# Designing a minibinder for a muconolactone isomerase domain

The target is a muconolactone isomerase domain-containing protein from Bacteroidota.

Target sequence: MSEEVFDMKTQFMVEMFLPEELEMSFMRMIPAHRAYINELISSGQIISYSISFDRSKGWIIFLADNAADVLDIVQQFPIHQFITIEIHELFIHDGEAYRFPKLNFN

Starting binder sequence: DNELYKEVEKIIEKHPDITVADGKFALMIIGYREEVYGKEKAIELLRELLEMIEEEDDEEIKKEAMNSPMYNLLKKILEELQ

Modelled complex:
């Protein structure tokens, strides 16, 4: 066993379905939820966090070893009791941050 | 009839230590209430929201919320609106 296998974490897309009504019971959790999300972004566990314009959906890209770890994190969200989710392993996650700098070619 | 939204937006711009996302969530919370109930009721509901956070029985939830940048922003917004 002399060959090293690179343990590449993969990306997972979580689609969150948010409550239609912004009841006080849900909104009171938002400050704690945002703090938790910001911690996960800072640690590199969340790559991106987006909410649709109509606020009906959210999309989170996680860097994780497997879907079970992603589910465990989502279950700790302060808002977890108000949402349902779908988890999708990503084959490709591309964006500006994943581009080589442009080289000067003639 | 988004008078409160615009006023709050100006307040948020004076506090650059807040992320853009957290500022937008604060605007979402306040702006939604203004659209539904009007300006004066939206301010009253913001006060009630902060009181619910401050009166939370679950100590860990309360700690996470009250130490958050968003809680501090919402408190500051309410203070400037009064």
């Amino acid at each position: 066993m002399s060959e090293e296998v690179f343990d590449m974490k993969t990306q997972f897309m979580v689609e969150m379905f948010l409550p239609e009504e912004l009841e006080m019971s849900f909104m009171r959790m938002i400050p704690a939820h945002r703090a938790y999300i910001n911690e996960l972004i800072s640690s590199g566990q969340i790559i991106s966090y987006s909410i649709s314009f109509d606020r009906s959906k959210g999309w989170i890209i996680f860097l994780a070893d497997n879907a079970a770890d992603v589910l465990d994190i989502v279950q700790q969200f302060p808002i977890h009791q108000f949402i349902t989710i779908e988890i999708h392993e990503l084959f490709i996650h591309d964006g500006e941050a994943y581009r080589f700098p442009k080289l000067n070619f003639n | 009839d988004n008078e409160l939204y615009k006023e709050v937006e100006k307040i948020i711009e004076k506090h650059p230590d807040i992320t853009v996302a957290d500022g937008k969530f604060a605007l979402m919370i306040i702006g939604y209430r203004e659209e539904v109930y009007g300006k004066e009721k939206a301010i009253e509901l913001l006060r009630e929201l902060l009181e619910m956070i401050e009166e939370e029985d679950d100590e860990e939830i309360k700690k996470e919320a009250m130490n958050s940048p968003m809680y501090n922003l919402l408190k500051k917004i309410l203070e400037e609106l009064q």

All structures and outcomes described here come from computational prediction, and none has been measured in an experiment.

Design 1. The binder's loop residue E56 forms a salt bridge with the target's R28. What happens when E56L trades that charge for a hydrocarbon side chain? Prediction: The substitution is favored by the calculation, and this becomes the working design. L56 packs against R28 and also reaches the target's M29. Arginine has a long, greasy stem, and covering it probably pays better here than pairing with its charged tip.

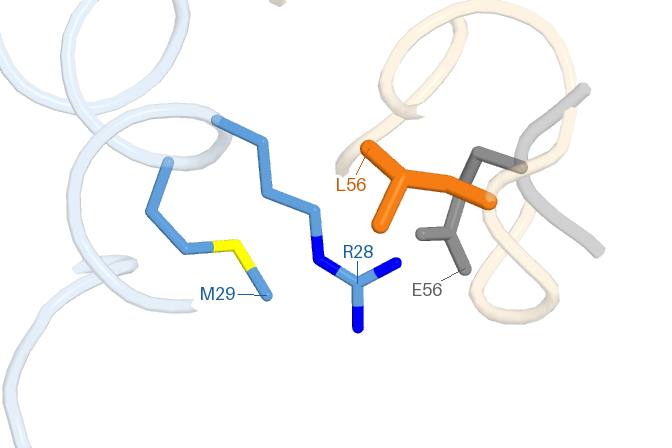
E56L beside the target's R28 and M29, with the old side chain in gray, the new one in orange and target residues in blue. Throughout, dashed lines are the polar contacts of just the one model drawn; a bond that most other predictions lack is treated as absent in the text.

Design 2. In the binder, I53 of helix 3 rests on the target's R28 and P31, and A65 of helix 4 rests on its A32. How does the pair I53V and A65R fare? Prediction: It is strongly disfavored, and the working design stands. No reliable binding pose emerges. Valine may leave a gap, or arginine may crowd a spot sized for alanine, but the effects cannot be separated.

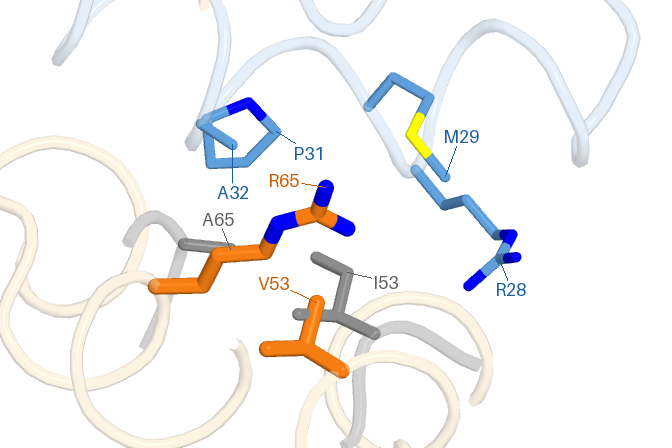
A65R and I53V near the target's R28, M29, P31 and A32.

Design 3. The binder's R33, in helix 2, hydrogen-bonds to the backbone of the target's L22 and touches its M27. M70, in helix 5, lies on the target's I30, P31 and R34. What follows from R33V with M70R? Prediction: The pair is predicted to impair binding severely and is dropped. The complex cannot be modelled with confidence. Valine cannot make the side-chain hydrogen bond, and R70 would bring positive charge to a largely nonpolar patch beside R34; either could contribute.

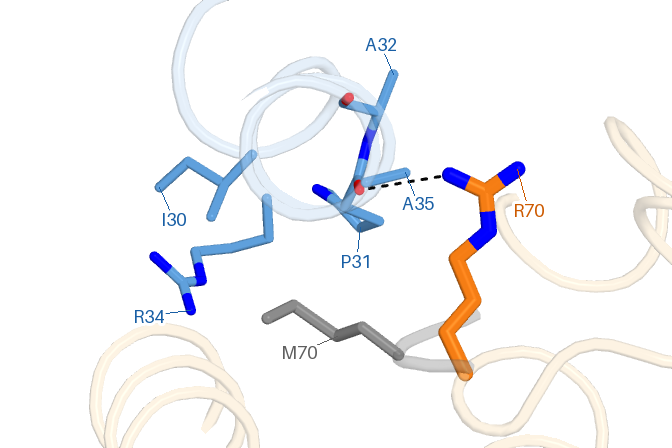
M70R with the target's I30, P31, A32, R34 and A35.

Design 4. The binder's I61, in helix 4, packs against the target's M29, while M70 covers its I30, P31 and R34. What do I61G and M70D do together? Prediction: The calculation heavily disfavors them, so neither is kept. Again there is no dependable pose. Aspartate might seem a partner for R34, but the pair strips away two hydrophobic side chains, and glycine may also loosen the helix.

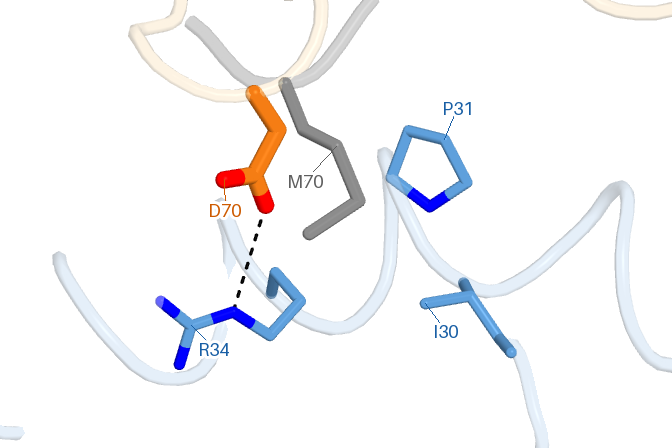
M70D with the target's I30, P31 and R34.

Design 5. M52, in binder helix 3, touches the target's M24 and R28. E64, in helix 4, lies against the target's A32, A35 and Y36, hydrogen-bonds to the Y36 backbone and sits near E39. What is the effect of M52A with E64A? Prediction: They are predicted to improve binding, and both enter the working design. A52 still reaches M24 and R28, while A64 only grazes A32 and A35. Relief of the repulsion between E64 and E39 may outweigh the lost contacts, though neither substitution is tested alone.

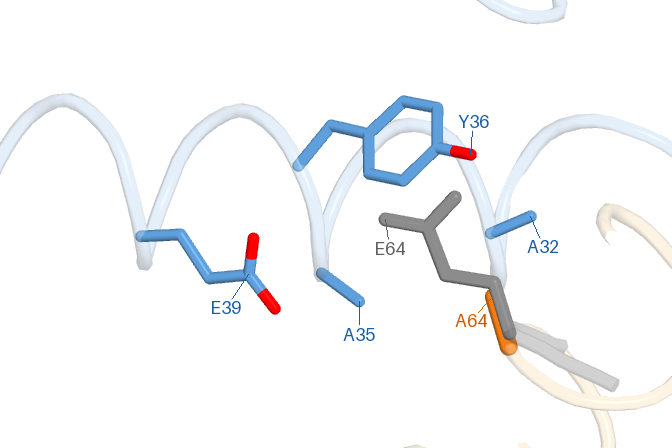
E64A near the target's A32, A35, Y36 and E39.

Design 6. L49, in binder helix 3, spans the target's M24, M27 and R28, and M70 sits on its I30, P31 and R34. Both positions stay hydrophobic in L49V with M70F, so how much changes? Prediction: This design is strongly disfavored and set aside. V49 retains only M24, and F70 loses R34. Elsewhere, the binder's D22 and R33 lose packing on R34 and M27 respectively, and its Y32 loses a hydrogen bond to the target's E21. Shape appears to matter as well as hydrophobicity at one or both positions.

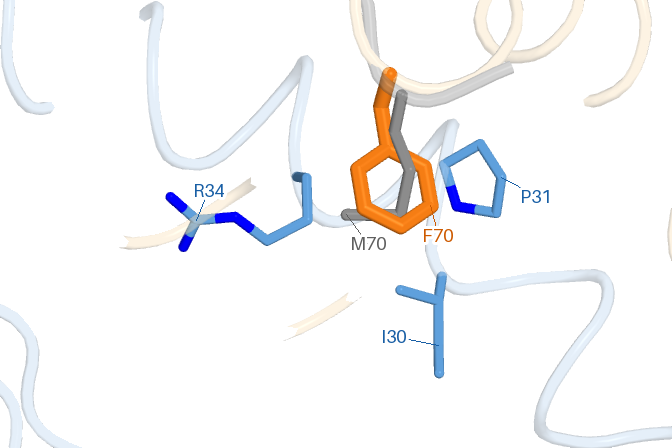
M70F with the target's I30, P31 and R34.

Design 7. The binder's A52 contacts the target's M24 and R28. What comes of enlarging it with A52I? Prediction: The substitution is predicted to impair binding, and alanine stays. I52 touches the same two residues. The binder's E48 gains packing on M24 and its R33 gains a hydrogen bond to the target's L22 backbone, but L56 slips off the target's M29. Isoleucine branches close to the backbone, which may sit awkwardly in this helix and shift its neighbors.

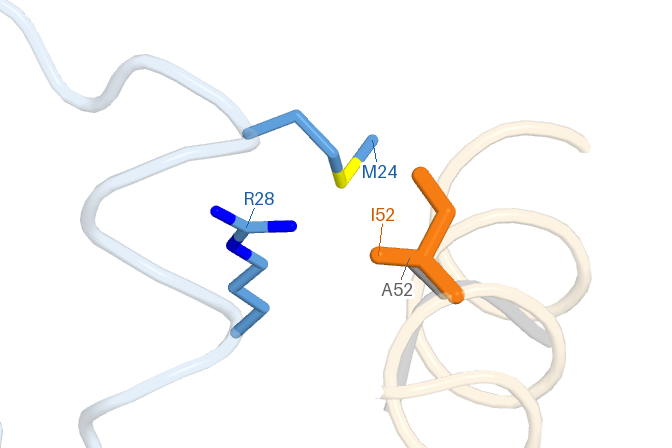
A52I beside the target's M24 and R28.

Design 8. The binder's A52 lies on the target's M24 and R28, and A64 just brushes its A32 and A35. What about A52M with A64I? Prediction: The calculation has no clear preference, and the working design is retained. M52 contacts the same pair as alanine, and I64 packs on A32, with minor rearrangements along binder helix 2. Bulk alone therefore seems not to be the trouble at position 52, and the gain in design 5 may owe more to removing E64.

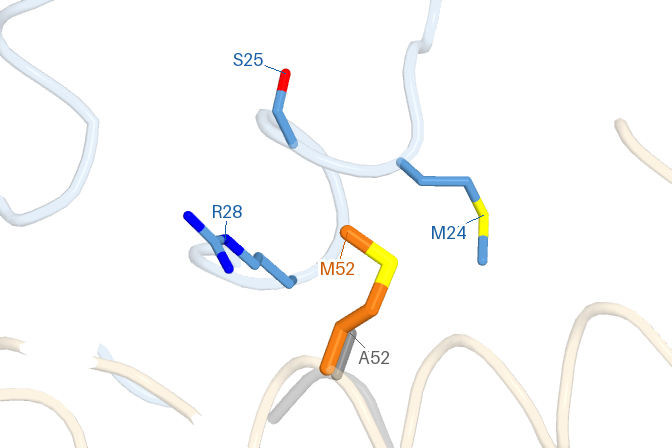
A52M near the target's M24, S25 and R28.

Design 9. D22, in binder helix 2, packs against the target's R34, forms a salt bridge with it and hydrogen-bonds to N38. L45, in helix 3, grazes the target's M24. How do D22Q and L45V fare? Prediction: The pair is disfavored by the calculation and discarded. Q22 makes only a glancing contact with N38, and V45 skims M24 and M27. The binder's F25 moves from the target's Y49 and I51 toward I30, which the binder's I29 no longer touches. Losing the charged anchor is the likelier cause, although L45V may contribute.

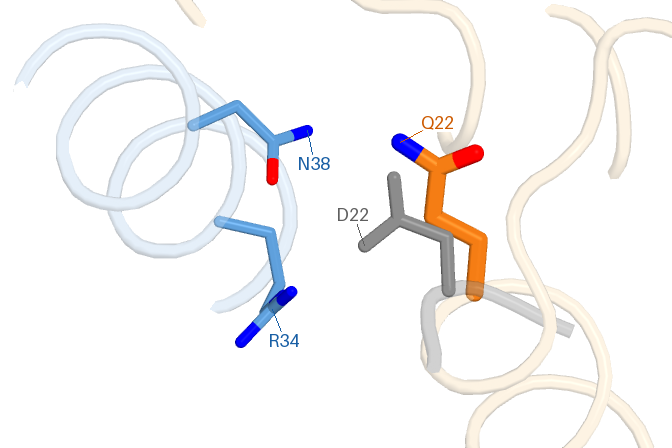
D22Q with the target's R34 and N38.

Design 10. The binder's I61 packs against the target's M29. What does an aromatic ring do here, in I61Y? Prediction: It is predicted to impair binding, so isoleucine remains. Y61 keeps M29, adds the target's P78 and hydrogen-bonds to its Q76 backbone. These added contacts do not explain the outcome; perhaps the ring carries a cost in strain or displaced water.

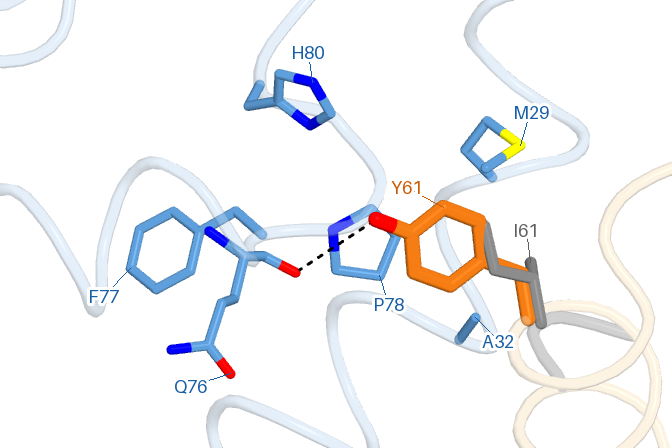
I61Y among the target's M29, A32, Q76, F77, P78 and H80.

Design 11. E48, in binder helix 3, makes only faint contact with the target's M24. Does E48M alter the picture? Prediction: Modelled binding is essentially unchanged, and the substitution is not adopted. M48 is just as loosely associated with M24. Unlike position 56, this site seems too peripheral for a hydrophobic side chain to bury much surface.

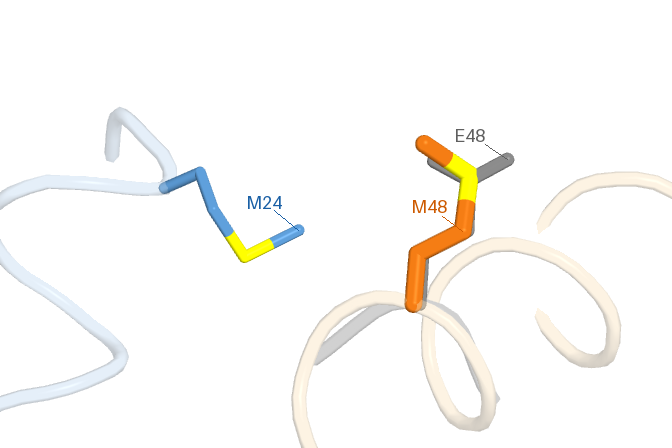
E48M near the target's M24.

Design 12. The binder's L49 contacts the target's M24, M27 and R28, and L56 contacts its R28 and M29. What results from L49F with L56Q? Prediction: Together they are predicted to impair binding greatly, and both leucines stay. F49 exchanges R28 for the target's P31. Q56 packs on R28 and hydrogen-bonds to its backbone but loses M29. The binder's S68 gains contact with P31, while its Y32 lets go of the target's E21 and L22. The ring may displace the binder, and glutamine may undo the benefit of leucine at 56.

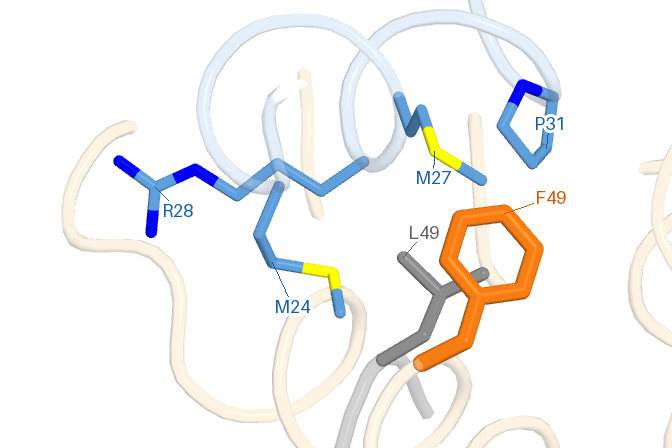
L49F with the target's M24, M27, R28 and P31.

Design 13. The binder's I53 lies against the target's R28 and P31. What happens when I53D puts a negative charge beside that arginine? Prediction: The calculation strongly disfavors it, leaving the working design as it is. D53 touches R28 without forming a salt bridge and loses P31. The binder's L49 also loses R28, and its I61 loses the target's M29. A poorly compensated charge in a hydrophobic cluster probably disturbs the packing around it.

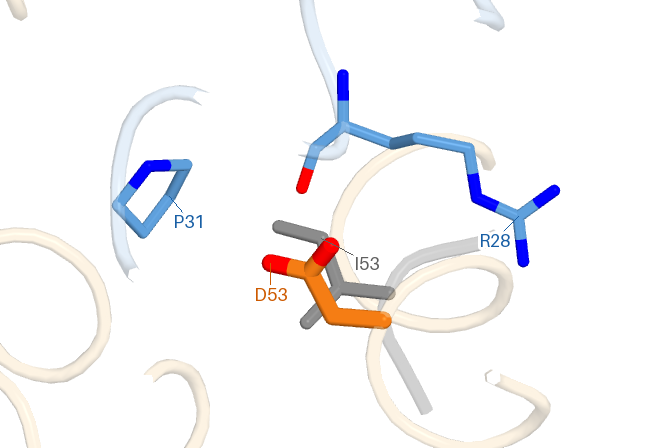
I53D beside the target's R28 and P31.

Design 14. V36, in binder helix 2, has no lasting contact with the target, whereas M70 covers the target's I30, P31 and R34. What do V36K and M70L bring? Prediction: This pair is favored, and both substitutions join the working design. K36 forms a salt bridge with the target's E21, and L70 keeps all three partners. The binder's Y32 and R33 gain hydrogen bonds to the target's L22 backbone, and Y32 reaches its M27, although D22 loses packing on R34. The new charge pair plausibly steadies this edge, but its share is not isolated.

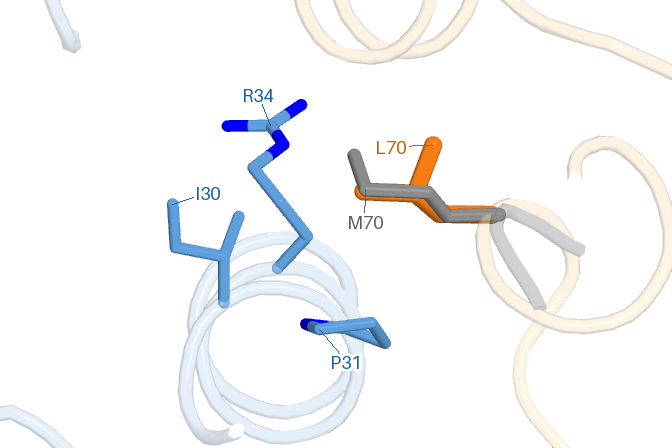
M70L with the target's I30, P31 and R34.

Design 15. Neither E13, in binder helix 1, nor D17, in the following loop, makes a steady contact with the target. What is the effect of E13A with D17G? Prediction: The calculation is indifferent, and neither is carried forward. The new residues also stay clear of the target, which probably explains why losing two charges matters so little.

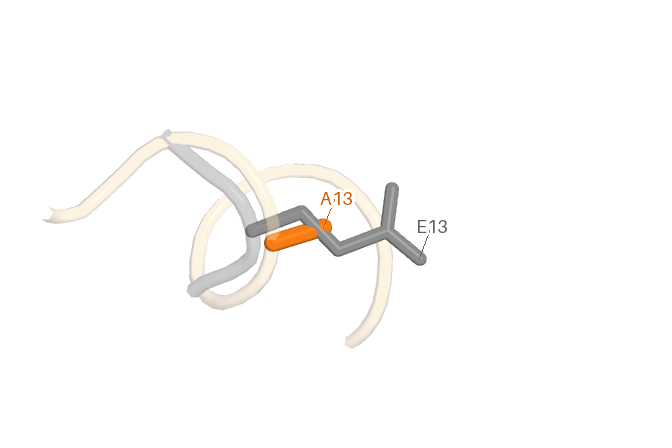
E13A, with no target residue close enough to be drawn.

Design 16. M28, in binder helix 2, packs against the target's L22 and R55, and E48 grazes its M24. How does M28Y with E48I fare? Prediction: The pair is predicted to impair binding and is not kept. Y28 retains both partners, I48 packs on M24, and the binder's S68 meets the target's P31. However, the binder's I29 loses the target's I30, and Y32 loses its hydrogen bonds to E21 and L22. The rigid ring may nudge helix 2 out of place, though E48I could share responsibility.

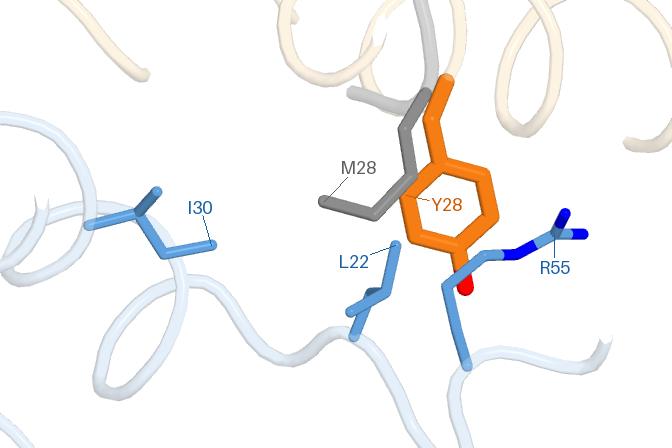
M28Y with the target's L22, I30 and R55.

Design 17. K41, in binder helix 3, has no persistent partner on the target. Does K41R make a difference? Prediction: Computed binding stays about the same, and lysine is retained. R41 finds no partner either, as might be expected for a swap that preserves charge away from the interface.

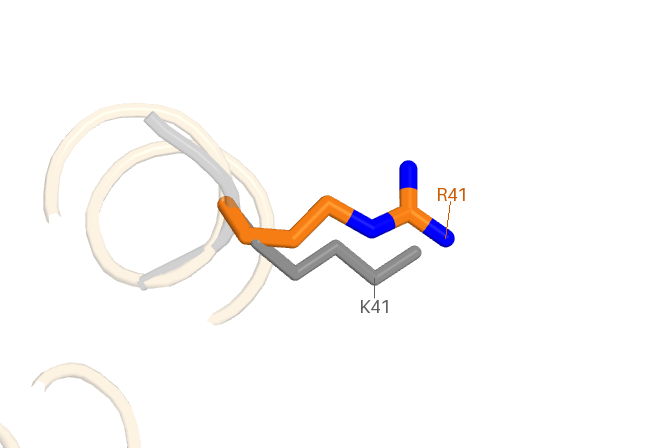
K41R, with no target residue near enough to show.

Design 18. The binder's R33 hydrogen-bonds to the target's L22 backbone and touches its M27, while L70 covers I30, P31 and R34. What follows from R33L with L70M? Prediction: The pair is neither favored nor disfavored, so the working design holds. L33 keeps M27 without the hydrogen bond, and M70 keeps the same three partners. The binder's D22 regains packing on R34, and its Y32 shifts from M27 toward the target's E21. That hydrogen bond thus looks dispensable, which points toward M70R in design 3 and toward V36K in design 14, without proving either.

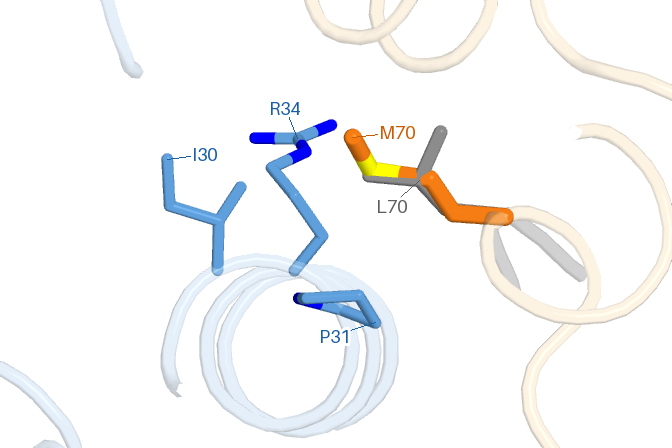
L70M with the target's I30, P31 and R34.

The best design overall is design 14, which carries V36K, M52A, E56L, E64A and M70L. The calculation favors it over the starting binder by a wide margin and models its interface with confidence.

Final binder sequence: DNELYKEVEKIIEKHPDITVADGKFALMIIGYREEKYGKEKAIELLRELLEAIEELDDEEIKKAAMNSPLYNLLKKILEELQ

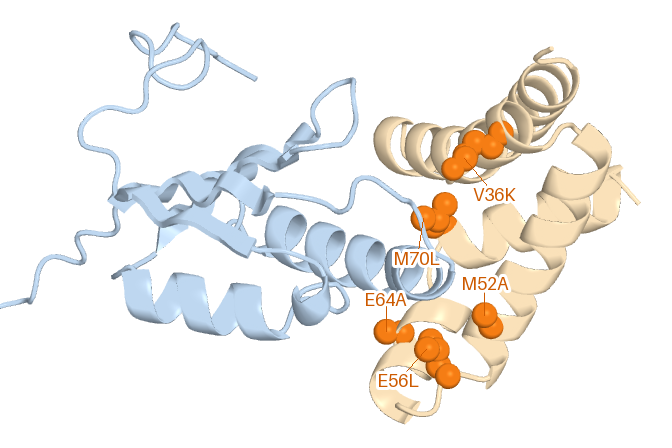
The whole final complex, with the target in pale blue, the binder in pale orange and side chains that differ from the start as orange spheres.

What does this target want from a binder? The predictions favor a close-fitting hydrophobic surface along the target's helical stretch from M24 to R34. On the binder, that means leucine at 49 against M24, M27 and R28, isoleucine at 53 against R28 and P31, leucine at 56 against R28, isoleucine at 61 against M29, and leucine or methionine at 70 over I30, P31 and R34. Binder helix 2 completes the surface with F25, M28, I29 and Y32, although only M28 of these is varied.

At the edges, the favored designs pair opposite charges: the binder's D22 with the target's R34, and K36 with E21. They also leave position 64 uncharged near the target's E39. Position 52 appears to accept alanine or methionine, and position 33 arginine or leucine.

The predictions argue against aspartate at 53, isoleucine at 52 and tyrosine at 61. Less certainly, because these come only in pairs, they discourage charge at 70, arginine at 65, shorter side chains at 49, 53 and 61, and aromatic rings at 28, 49 and 70. Throughout, they favor side chains that fit without disturbing their neighbors over those that simply touch more of the target.